# Mutating an antibody Fv against a bacterial amidohydrolase family protein

The binder covered a mostly hydrophobic surface of the target, where one face of a helix lies beside short strands and neighbouring loops supply further nonpolar side chains and a lysine. The target was a bacterial amidohydrolase family protein, possibly just one domain of it, and the binder was an antibody Fv. All structures and binding changes here were computed by a structure prediction model, not measured.

Target sequence: MGIAIPTIVKDKVSVADKQFEPFFAAMNELNATIYIHPTGCGAQSPLVNDYQLEWVIGAPLESTFITLQLIKNEIPQKYPNIKFHISHLGGALPFFMT

Starting design: VH: EVQLVESGGGLVQPGGSLRLSCAASGFNLQFFDIHWVRQAPGKGLEWVAYIMAIFEEIYYADSVKGRFTISADTSKNTAYLQMNSLRAEDTAVYYCARYVVFDDGFALYYWGQGTLVTVSS VL: DIQMTQSPSSLSASVGDRVTITCRASQSISNALAWYQQKPGKAPKLLIYSASSLLSGVPSRFSGSRSGTDFTLTISSLQPEDFATYYCQQNLSFPLTFGQGTKVEIK

In silico complex, binder last:
């Protein structure tokens, strides 16, 4: 059982936002896998978008940000039955965690 | 079991309107994606629209923006495609479809049987 | 928008032939590419997701590969049931886009 969702909805709201906890609660009851993918918004950064790097570095940053946002809002802790697969178009998170 | 059943296709004149339905069973449409994909006779596949009701996320292909509206009625577990200002080039079989998530990705896996829309004078 | 350029548009082949179909993305899409088979009057059927991952139940004669923005579907030994139209599709970003299709016909 699985669903694919973006990192950001409505052009600026993280899917980890507390207003979306009913979604995570439902997925937890289903023992679902959630696949999270970047949107190409370049993390809304001129340092990315002014150089047309949305898919080179922006997408890995989106994936990194959503991972940290989920952790900060304790979503995996609150909903432990969910399996998260987060797309990394360059895998920035392991680099930052060393 | 997951099933998608389209309905509402038919013959309509240019400038007219038609509403397609995608009845879903085997999952709660509130929490899952629905796509519309169309195929003109003898032509290729064209993605048309997307909705994911819980996130209020909606996207359209440029060819239909401003004319088509995708919506969902979660109480009926049904998605709709309202098609206005129809043109001859909108003539197609319209499919609804849903993603499946696999170990290392996702793709449109569940498809309905399609419903034919013919726009002709 | 990401354009998918699929080639060839049609080909003729015999049972047992090796068939190769290509798609090129107009920009990097990583592995976010699926391959579909469609027979007349039927909905598309998923064959391959994530560029190279074969869906369970799809015959092993089908394979997919990626080199940069170039993607390839290969049928190693064409069977009678493989005569169909094949489409690639990127699912990295909206709008989702399909290649124009490749019709594989009996020679």
């Amino acid at each position: 059982m699985g669903i694919a969702i973006p990192t950001i909805v409505k052009d600026k709201v993280s899917v980890a936002d507390k207003q979306f906890e009913p979604f995570f609660a439902a997925m937890n009851e289903l023992n679902a896998t959630i696949y999270i993918h970047p949107t190409g918004c370049g993390a809304q950064s001129p340092l990315v978008n002014d150089y047309q790097l949305e898919w080179v570095i922006g997408a890995p940053l989106e994936s990194t940000f959503i991972t940290l946002q989920l952790i900060k809002n304790e979503i995996p802790q609150k909903y432990p039955n969910i399996k998260f697969h987060i797309s990394h178009l360059g895998g920035a998170l392991p680099f930052f965690m060393t | 079991e997951v099933q998608l059943v389209e309905s509402g296709g038919g013959l309509v004149q240019p400038g007219g309107s038609l509403r397609l339905s995608c009845a879903a069973s085997g999952f709660n449409l509130q929490f899952f994606d629905i796509h519309w994909v169309r195929q003109a006779p003898g032509k290729g596949l064209e993605w048309v629209a997307y909705i994911m009701a819980i996130f209020e996320e909606i996207y359209y292909a440029d060819s239909v923006k401003g004319r088509f509206t995708i919506s969902a009625d979660t109480s009926k577990n049904t998605a709709y495609l309202q098609m206005n200002s129809l043109r001859a080039e909108d003539t197609a079989v319209y499919y609804c479809a849903r993603y499946v998530v696999f170990d290392d990705g996702f793709a449109l896996y569940y498809w309905g049987q399609g419903t034919l829309v013919t726009v002709s004078s | 928008d990401i354009q998918m350029t699929q080639s060839p548009s049609s080909l003729s082949a015999s049972v047992g032939d090796r068939v190769t179909i290509t798609c090129r993305a107009s920009q990097s899409i990583s592995n976010a590419l699926a391959w579909y088979q469609q027979k007349p009057g039927k909905a598309p059927k998923l064959l391959i997701y994530s560029a190279s991952s074969l869906l369970s139940g799809v015959p092993s004669r089908f394979s997919g590969s990626r080199s940069g923005t170039d993607f390839t579907l290969t049928i190693s030994s064409l069977q009678p049931e493989d005569f169909a139209t094949y489409y690639c599709q990127q699912n990295l970003s909206f709008p989702l886009t399909f290649g124009q299709g490749t019709k594989v016909e009996i020679k």

Numbering is sequential along each chain and follows no antibody scheme. Binder residues are labelled heavy or light.

In the starting model, heavy F31 and F32 of CDR-H1 lay against the target's helix, with heavy F32 also reaching target M1 and I3. In CDR-H2, heavy M52, I54 and F55 gathered around target F23, while heavy E56 formed a salt bridge with target K10 and heavy E57 hydrogen-bonded to that lysine's backbone. CDR-H3 ran along the strands near target A4 and Y35, and the backbone of heavy D103 hydrogen-bonded to target H85. Light L92 and S93 of CDR-L3 touched target W55. Each trial was made on the best design so far and compared with it.

## Trial 1: heavy M52F

Heavy M52F was predicted to be harmless, leaving binding about the same. The methionine in CDR-H2 had rested against target I3, I5 and F23, where strand meets helix, and the phenylalanine reached the same residues. Both side chains are hydrophobic, and the site seemed able to take a rigid ring in place of a flexible chain without profiting from it. The methionine was kept.

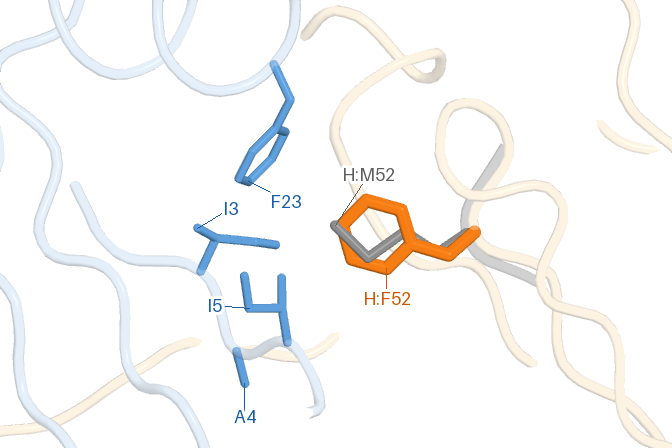
Heavy M52F beside target I3, A4, I5 and F23, with the old side chain in gray, the new one in orange and the target's residues in blue. Only one of the repeated predictions is pictured each time, with dashes for its possible hydrogen bonds; only those that persist from model to model count as bonds in the text.

## Trial 2: light L55A

The model saw essentially no change from light L55A, making it a harmless mutation. Neither the leucine nor the alanine at this CDR-L2 position held a consistent contact with the target, so trimming the side chain presumably took nothing from the interface. The mutation was not carried forward.

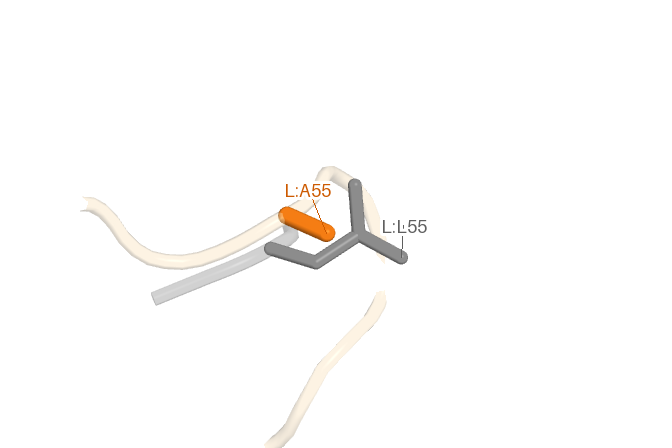
Light L55A, with no target residue near enough to be drawn.

## Trial 3: heavy F55T

Heavy F55T was predicted to be very harmful. The phenylalanine in CDR-H2 had sat in a hydrophobic pocket made of target I5 from a strand, V9, V15 and F20 from the loops, and F23 from the helix. With threonine, the model could not place the binder reliably. A short, partly polar side chain probably could not span this pocket or replace the nonpolar surface the ring had buried. The starting design remained the best design so far.

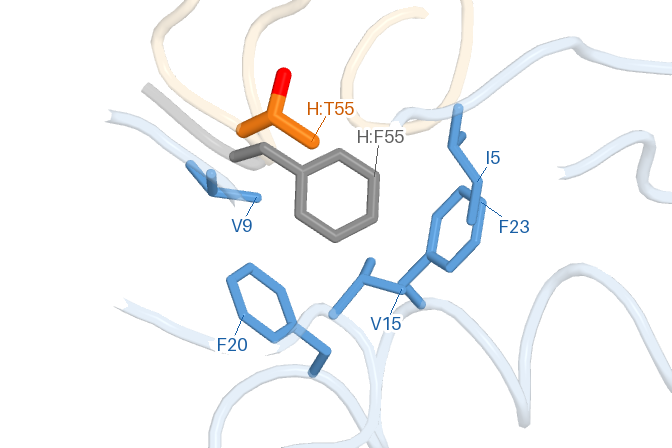
Heavy F55T among target I5, V9, V15, F20 and F23.

## Trial 4: heavy I54L

A large loss of predicted binding made heavy I54L very harmful, and it was discarded. The isoleucine had leaned on target F23, and the leucine variant gave no dependable binding geometry. The two residues are isomers of similar hydrophobicity, which points to shape as the cause. Isoleucine branches next to the backbone, and that may have suited both the aromatic ring it touched and the turn of CDR-H2. The contacts alone did not account for so large an effect.

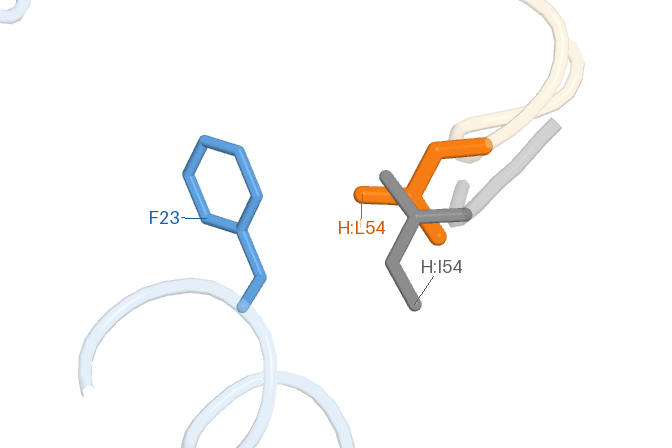
Heavy I54L next to target F23.

## Trial 5: heavy F31L + light L92T

Together, heavy F31L + light L92T were predicted to be harmful. Heavy F31 had covered target F23, A26 and M27 on the helix, and light L92 had touched target W55. The variant's placement was too uncertain for new contacts to be read. Each mutation reduced a hydrophobic side chain at the interface, so either or both could have been responsible. Neither was retained.

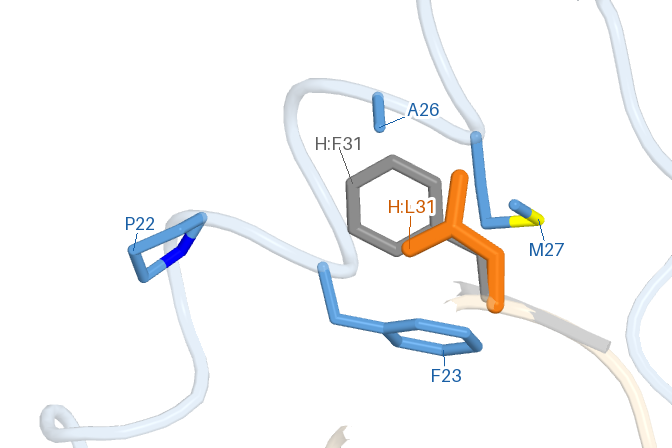
Heavy F31L with target P22, F23, A26 and M27.

## Trial 6: heavy F32Y

For heavy F32Y, the prediction was harmful. The phenylalanine in CDR-H1 had nestled among target M1, I3 and M27, and with tyrosine the model did not settle on a trustworthy arrangement. Tyrosine differs only by a hydroxyl, which lengthens the ring and needs water or a hydrogen-bond partner. These nonpolar neighbours may have offered neither the room nor the partner. The phenylalanine stayed.

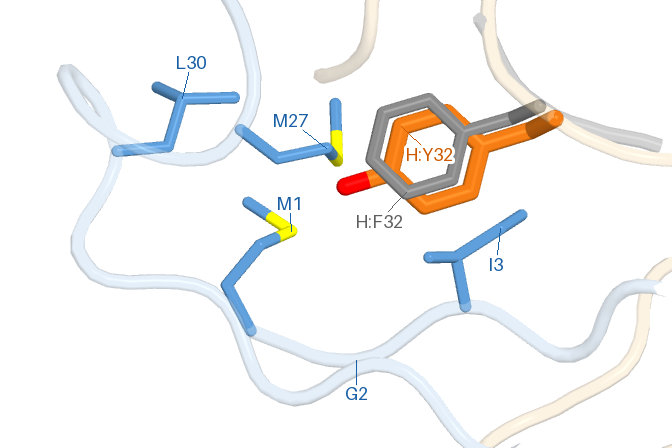
Heavy F32Y with target M1, G2, I3, M27 and L30.

## Trial 7: heavy F106E

Heavy F106E was predicted to be helpful. The phenylalanine in CDR-H3 had lain against target A4, Y35 and H37, whereas the glutamate only grazed target A4. The binder also moved on the target: heavy F31 picked up target P22 and let go of target M27, and light L92 left target W55.

No salt bridge or hydrogen bond appeared for the glutamate, so the contacts gave no direct explanation. One possibility is that removing the bulky ring let the rest of the heavy chain seat itself better. This variant became the best design so far.

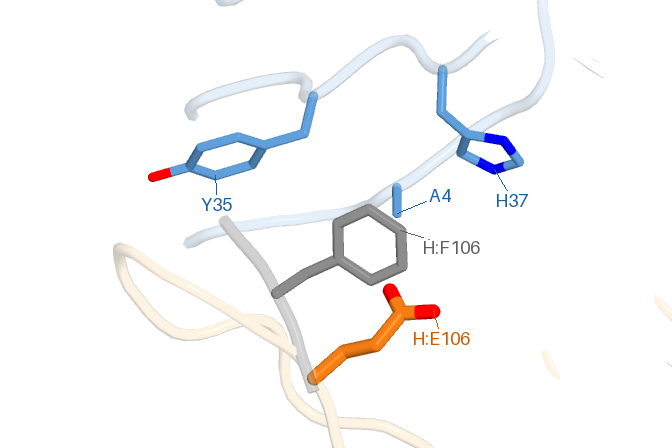
Heavy F106E near target A4, Y35 and H37.

## Trial 8: heavy E57T

Heavy E57T proved harmful in the prediction. The glutamate in CDR-H2 had lain along target V9 and hydrogen-bonded to the backbone of target K10. Threonine only brushed the valine and made no such bond, and elsewhere heavy F32 lost a contact it had by then formed with target L30. Glutamate's length probably let it both cover the valine and reach the loop backbone, which a shorter polar residue could not do. The mutation was dropped.

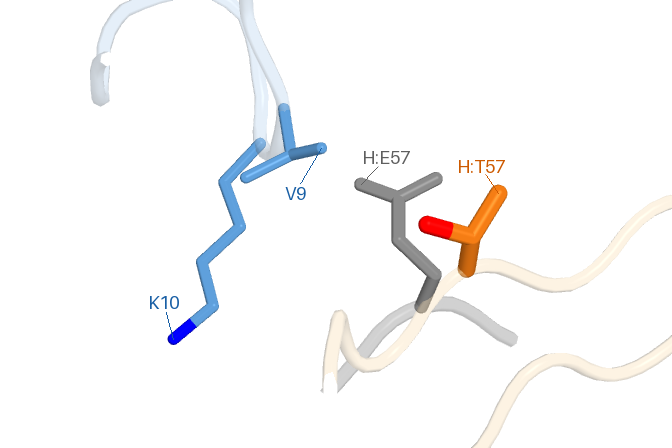
Heavy E57T beside target V9 and K10.

## Trial 9: heavy F102Y

The model favored heavy F102Y, predicting it to be helpful. Both rings made only glancing contact with target Y35, so the contacts did not explain the gain. A hydroxyl might be more comfortable than a bare ring at a CDR-H3 position that the target hardly covers, but that is an inference. The new best design so far carried heavy F102Y + F106E.

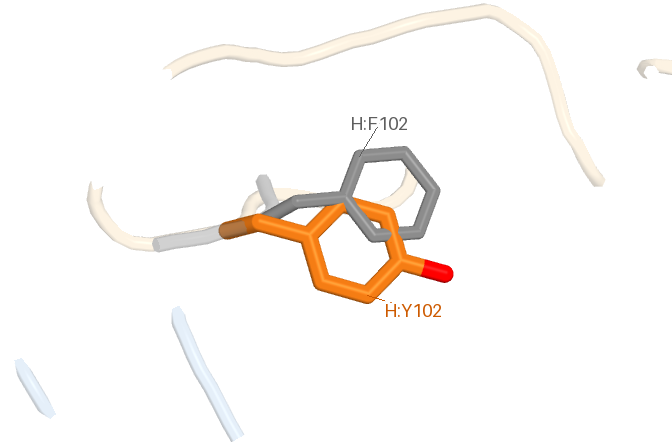
Heavy F102Y, with no target residue close enough to appear.

## Trial 10: heavy F32W

Heavy F32W was expected to be harmful to binding. The phenylalanine now touched target M1, I3, M27 and L30, and tryptophan kept all of these except target L30. The larger ring thus reached less of the site. Taken with the tyrosine result, this suggested a recess between strand and helix that fitted phenylalanine and disfavored larger, more polar aromatics. The best design so far was unchanged.

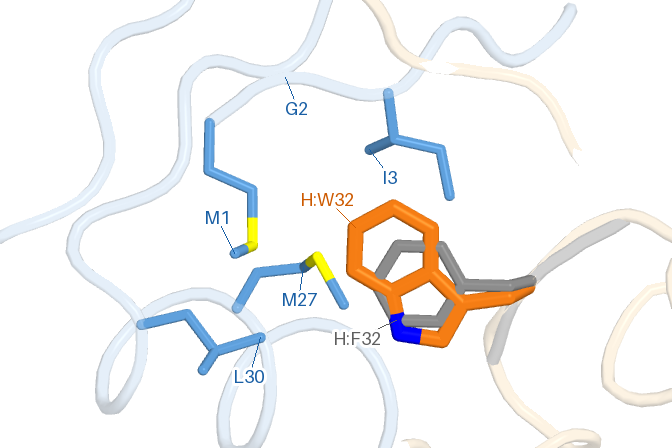
Heavy F32W among target M1, G2, I3, M27 and L30.

## Trial 11: light S93F

With light S93F, predicted binding stayed about level, so the mutation was harmless. The serine in CDR-L3 no longer had a regular partner on the target, and the phenylalanine just skimmed target F96. Such a passing touch between rings probably buried too little surface to matter. The serine was kept.

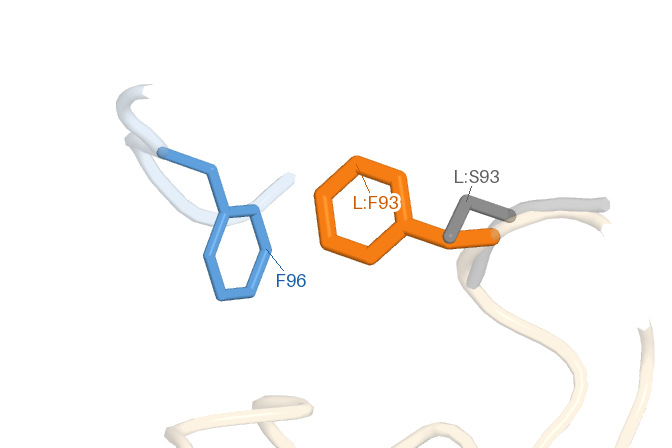
Light S93F near target F96.

## Trial 12: heavy F55Y + heavy D103T

The pair heavy F55Y + heavy D103T was predicted to be harmful. The tyrosine kept the phenylalanine's contacts with target I5, V9, V15, F20 and F23 and added a hydrogen bond to the backbone of target V15. Heavy M52 also regained contact with target F23.

In CDR-H3, heavy D103 had by this stage formed a backbone hydrogen bond with target Y35, and threonine lost it, keeping only a faint contact. The cost could have come from that lost bond, from a hydroxyl in the hydrophobic pocket, or from both. Neither mutation was carried forward.

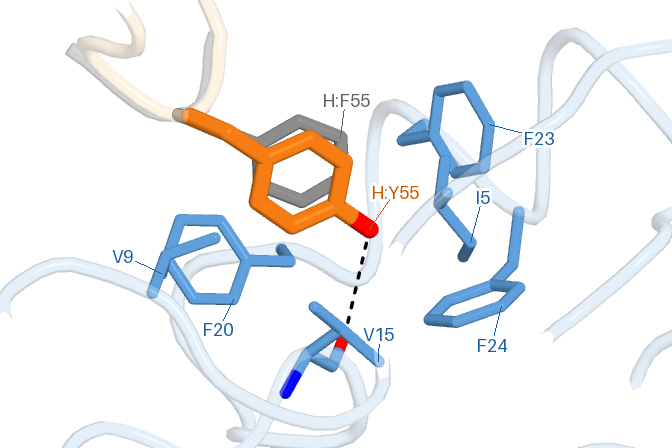
Heavy F55Y with target I5, V9, V15, F20, F23 and F24.

## Trial 13: heavy I54Y

Heavy I54Y came out as harmful in the model and was set aside. Where isoleucine had touched only target F23, tyrosine also reached target F20 and hydrogen-bonded to the backbone of target F23. The binder changed position, however. Heavy F31 traded target P22 for M27, heavy M52 met target F23 and heavy E57 met target P6, while heavy F32 came away from target M27 and L30.

The local gains apparently did not make up for loosening CDR-H1 from the helix. As with leucine, the result suggested that isoleucine's compact shape mattered here.

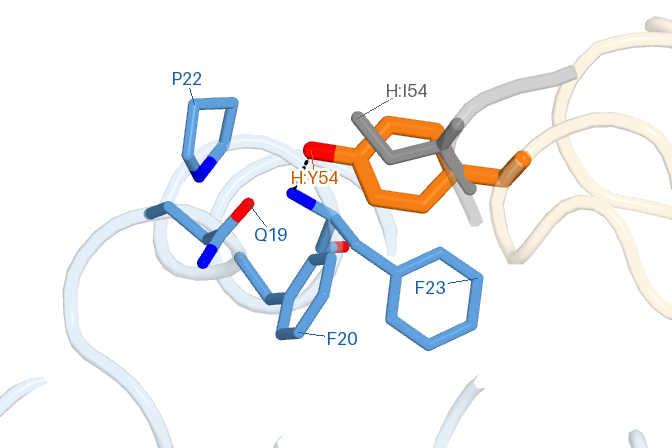
Heavy I54Y with target Q19, F20, P22 and F23.

## Trial 14: heavy F55Y

On its own, heavy F55Y was predicted to be harmful. The ring again occupied the pocket and hydrogen-bonded to the backbone of target V15. Heavy M52 gained target I5 and F23, and heavy V101 gained target A4, so the loss was not evident from the contacts. Stripping water from the hydroxyl may have cost more than the new bond returned.

This mutation was therefore enough to cause a loss without heavy D103T, whose own effect in trial 12 remained unknown. The phenylalanine was retained.

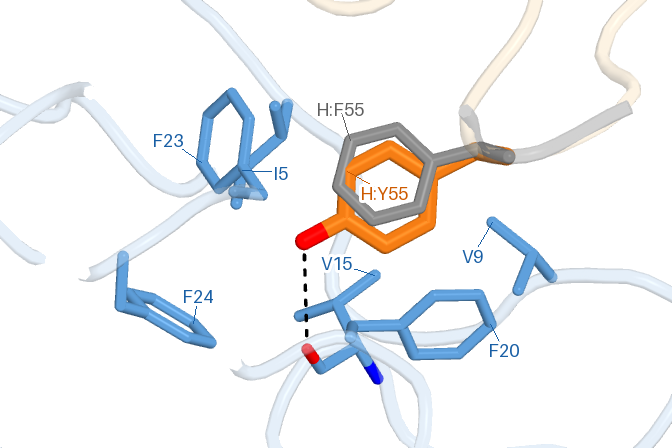
Heavy F55Y surrounded by target I5, V9, V15, F20, F23 and F24.

## Trial 15: heavy F55G

Predicted binding fell steeply with heavy F55G, a very harmful mutation that was not kept. Glycine left no side chain to meet target I5, V9, V15, F20 and F23, and the model found no convincing placement for the binder. It may also have made CDR-H2 more flexible. Tyrosine had filled the pocket and lost less than threonine or glycine, which suggested that nonpolar bulk was the first requirement.

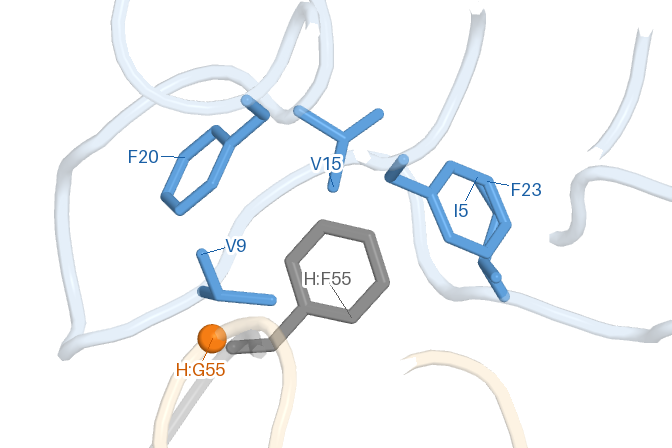
Heavy F55G, laid onto the earlier design's pose, with target I5, V9, V15, F20 and F23.

## Trial 16: heavy Y102S + light L92N

Heavy Y102S + light L92N were jointly predicted to be helpful. The serine, like the tyrosine before it, only brushed target Y35, and neither leucine nor asparagine at light 92 stayed in contact with the target. The contacts left the gain unexplained, and it could not be assigned to either mutation. Both put a small polar side chain where a more hydrophobic one had been doing little against the target, which may have suited these positions. Both joined heavy F106E in the best design so far.

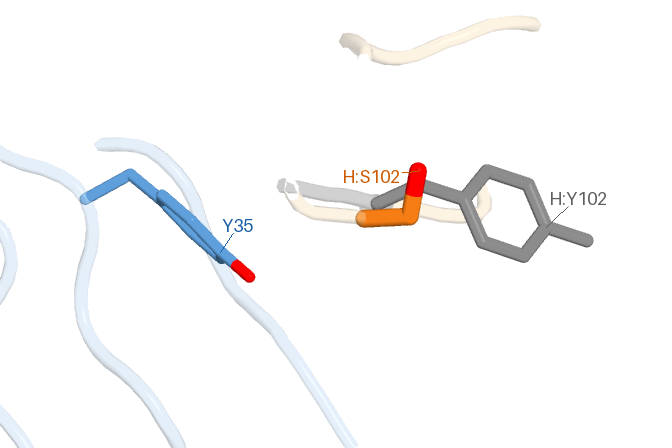
Heavy Y102S beside target Y35.

## Trial 17: heavy F31I

Heavy F31I was predicted to be strongly harmful. The phenylalanine had spread across target P22, F23 and A26, but isoleucine held only target F23. The binder slid into a different position, in which heavy F32 lost target M1 and I3, heavy I54 exchanged target F23 for F20, and heavy F55 and E57 reached target P6.

A broad, flat ring seemed necessary to cover this part of the helix and keep the neighbouring residues in place. That agreed with the loss in trial 5, although leucine was never tested alone. The mutation was rejected.

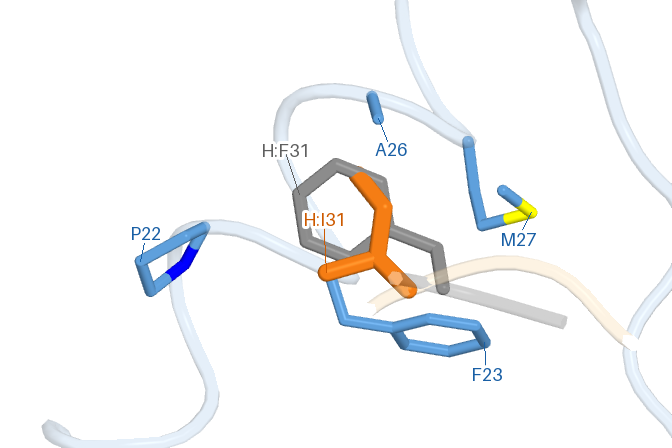
Heavy F31I against target P22, F23, A26 and M27.

## Trial 18: heavy F55R + heavy D103S

In combination, heavy F55R + heavy D103S were predicted to be very harmful. Heavy F55 had filled its pocket, and heavy D103 now lay against target Y35, hydrogen-bonding to it through both backbone and side chain. The variant could not be positioned with any certainty. A charged arginine would be a poor match for the nonpolar pocket, in line with the other substitutions there, but serine may also have weakened the hold on target Y35. The two effects were not separated, and neither mutation was kept.

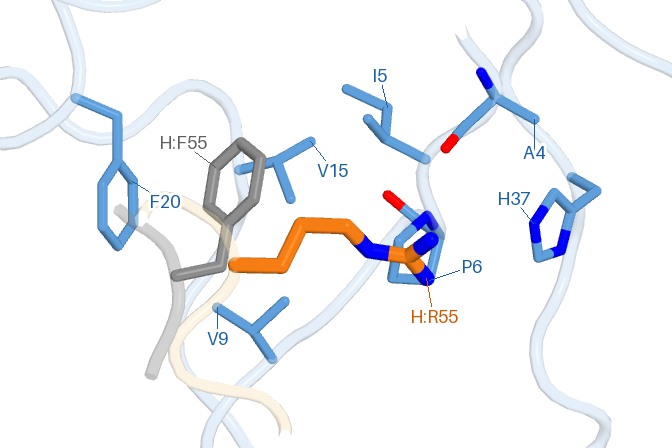
Heavy F55R, laid onto the earlier design's pose, with target A4, I5, P6, V9, V15, F20 and H37.

## The final design

The best design overall came from trial 16 and differed from the start by heavy F102S + heavy F106E + light L92N. Its predicted binding was far better than that of the starting design, although the model had only moderate confidence in the interface.

Final design: VH: EVQLVESGGGLVQPGGSLRLSCAASGFNLQFFDIHWVRQAPGKGLEWVAYIMAIFEEIYYADSVKGRFTISADTSKNTAYLQMNSLRAEDTAVYYCARYVVSDDGEALYYWGQGTLVTVSS VL: DIQMTQSPSSLSASVGDRVTITCRASQSISNALAWYQQKPGKAPKLLIYSASSLLSGVPSRFSGSRSGTDFTLTISSLQPEDFATYYCQQNNSFPLTFGQGTKVEIK

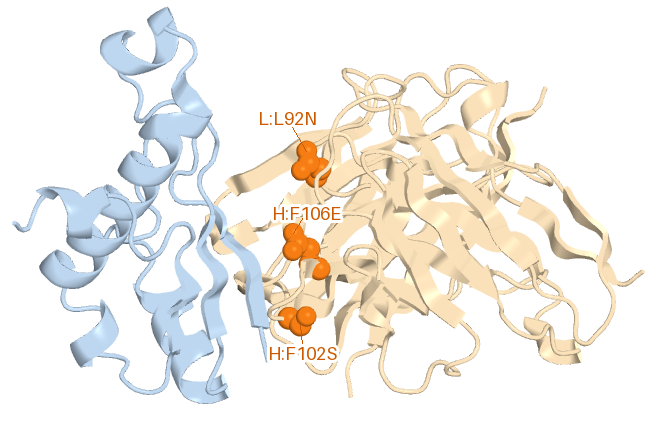
The whole final complex, with the target in pale blue, the binder in pale orange and the side chains that differ from the start as orange spheres.

## What this target wants from a binder

The predictions favored a hydrophobic core supplied by CDR-H1 and CDR-H2. Phenylalanine was preferred at heavy 55, in the pocket of target I5, V9, V15, F20 and F23; at heavy 31, across target P22, F23 and A26; and at heavy 32, among target M1, I3, M27 and L30. Heavy 54 did best as isoleucine against target F23, while heavy 52 accepted methionine or phenylalanine.

Around that core, the long glutamate at heavy 57 was favored over threonine for reaching the backbone of target K10. The final model also relied on the salt bridge from heavy E56 to target K10, on heavy V101 against target G2, I3 and Y35, and on heavy D103 bonding to target Y35, though none of these was mutated alone.

The predicted gains came from more polar residues at heavy 106, at heavy 102 and, only as part of a pair, at light 92. None of these held a firm contact in the final model. The predictions argued against shrinking the rings at heavy 31 and 55, enlarging or hydroxylating those at heavy 32 and 55, and reshaping heavy 54, even where a substitution brought a new hydrogen bond.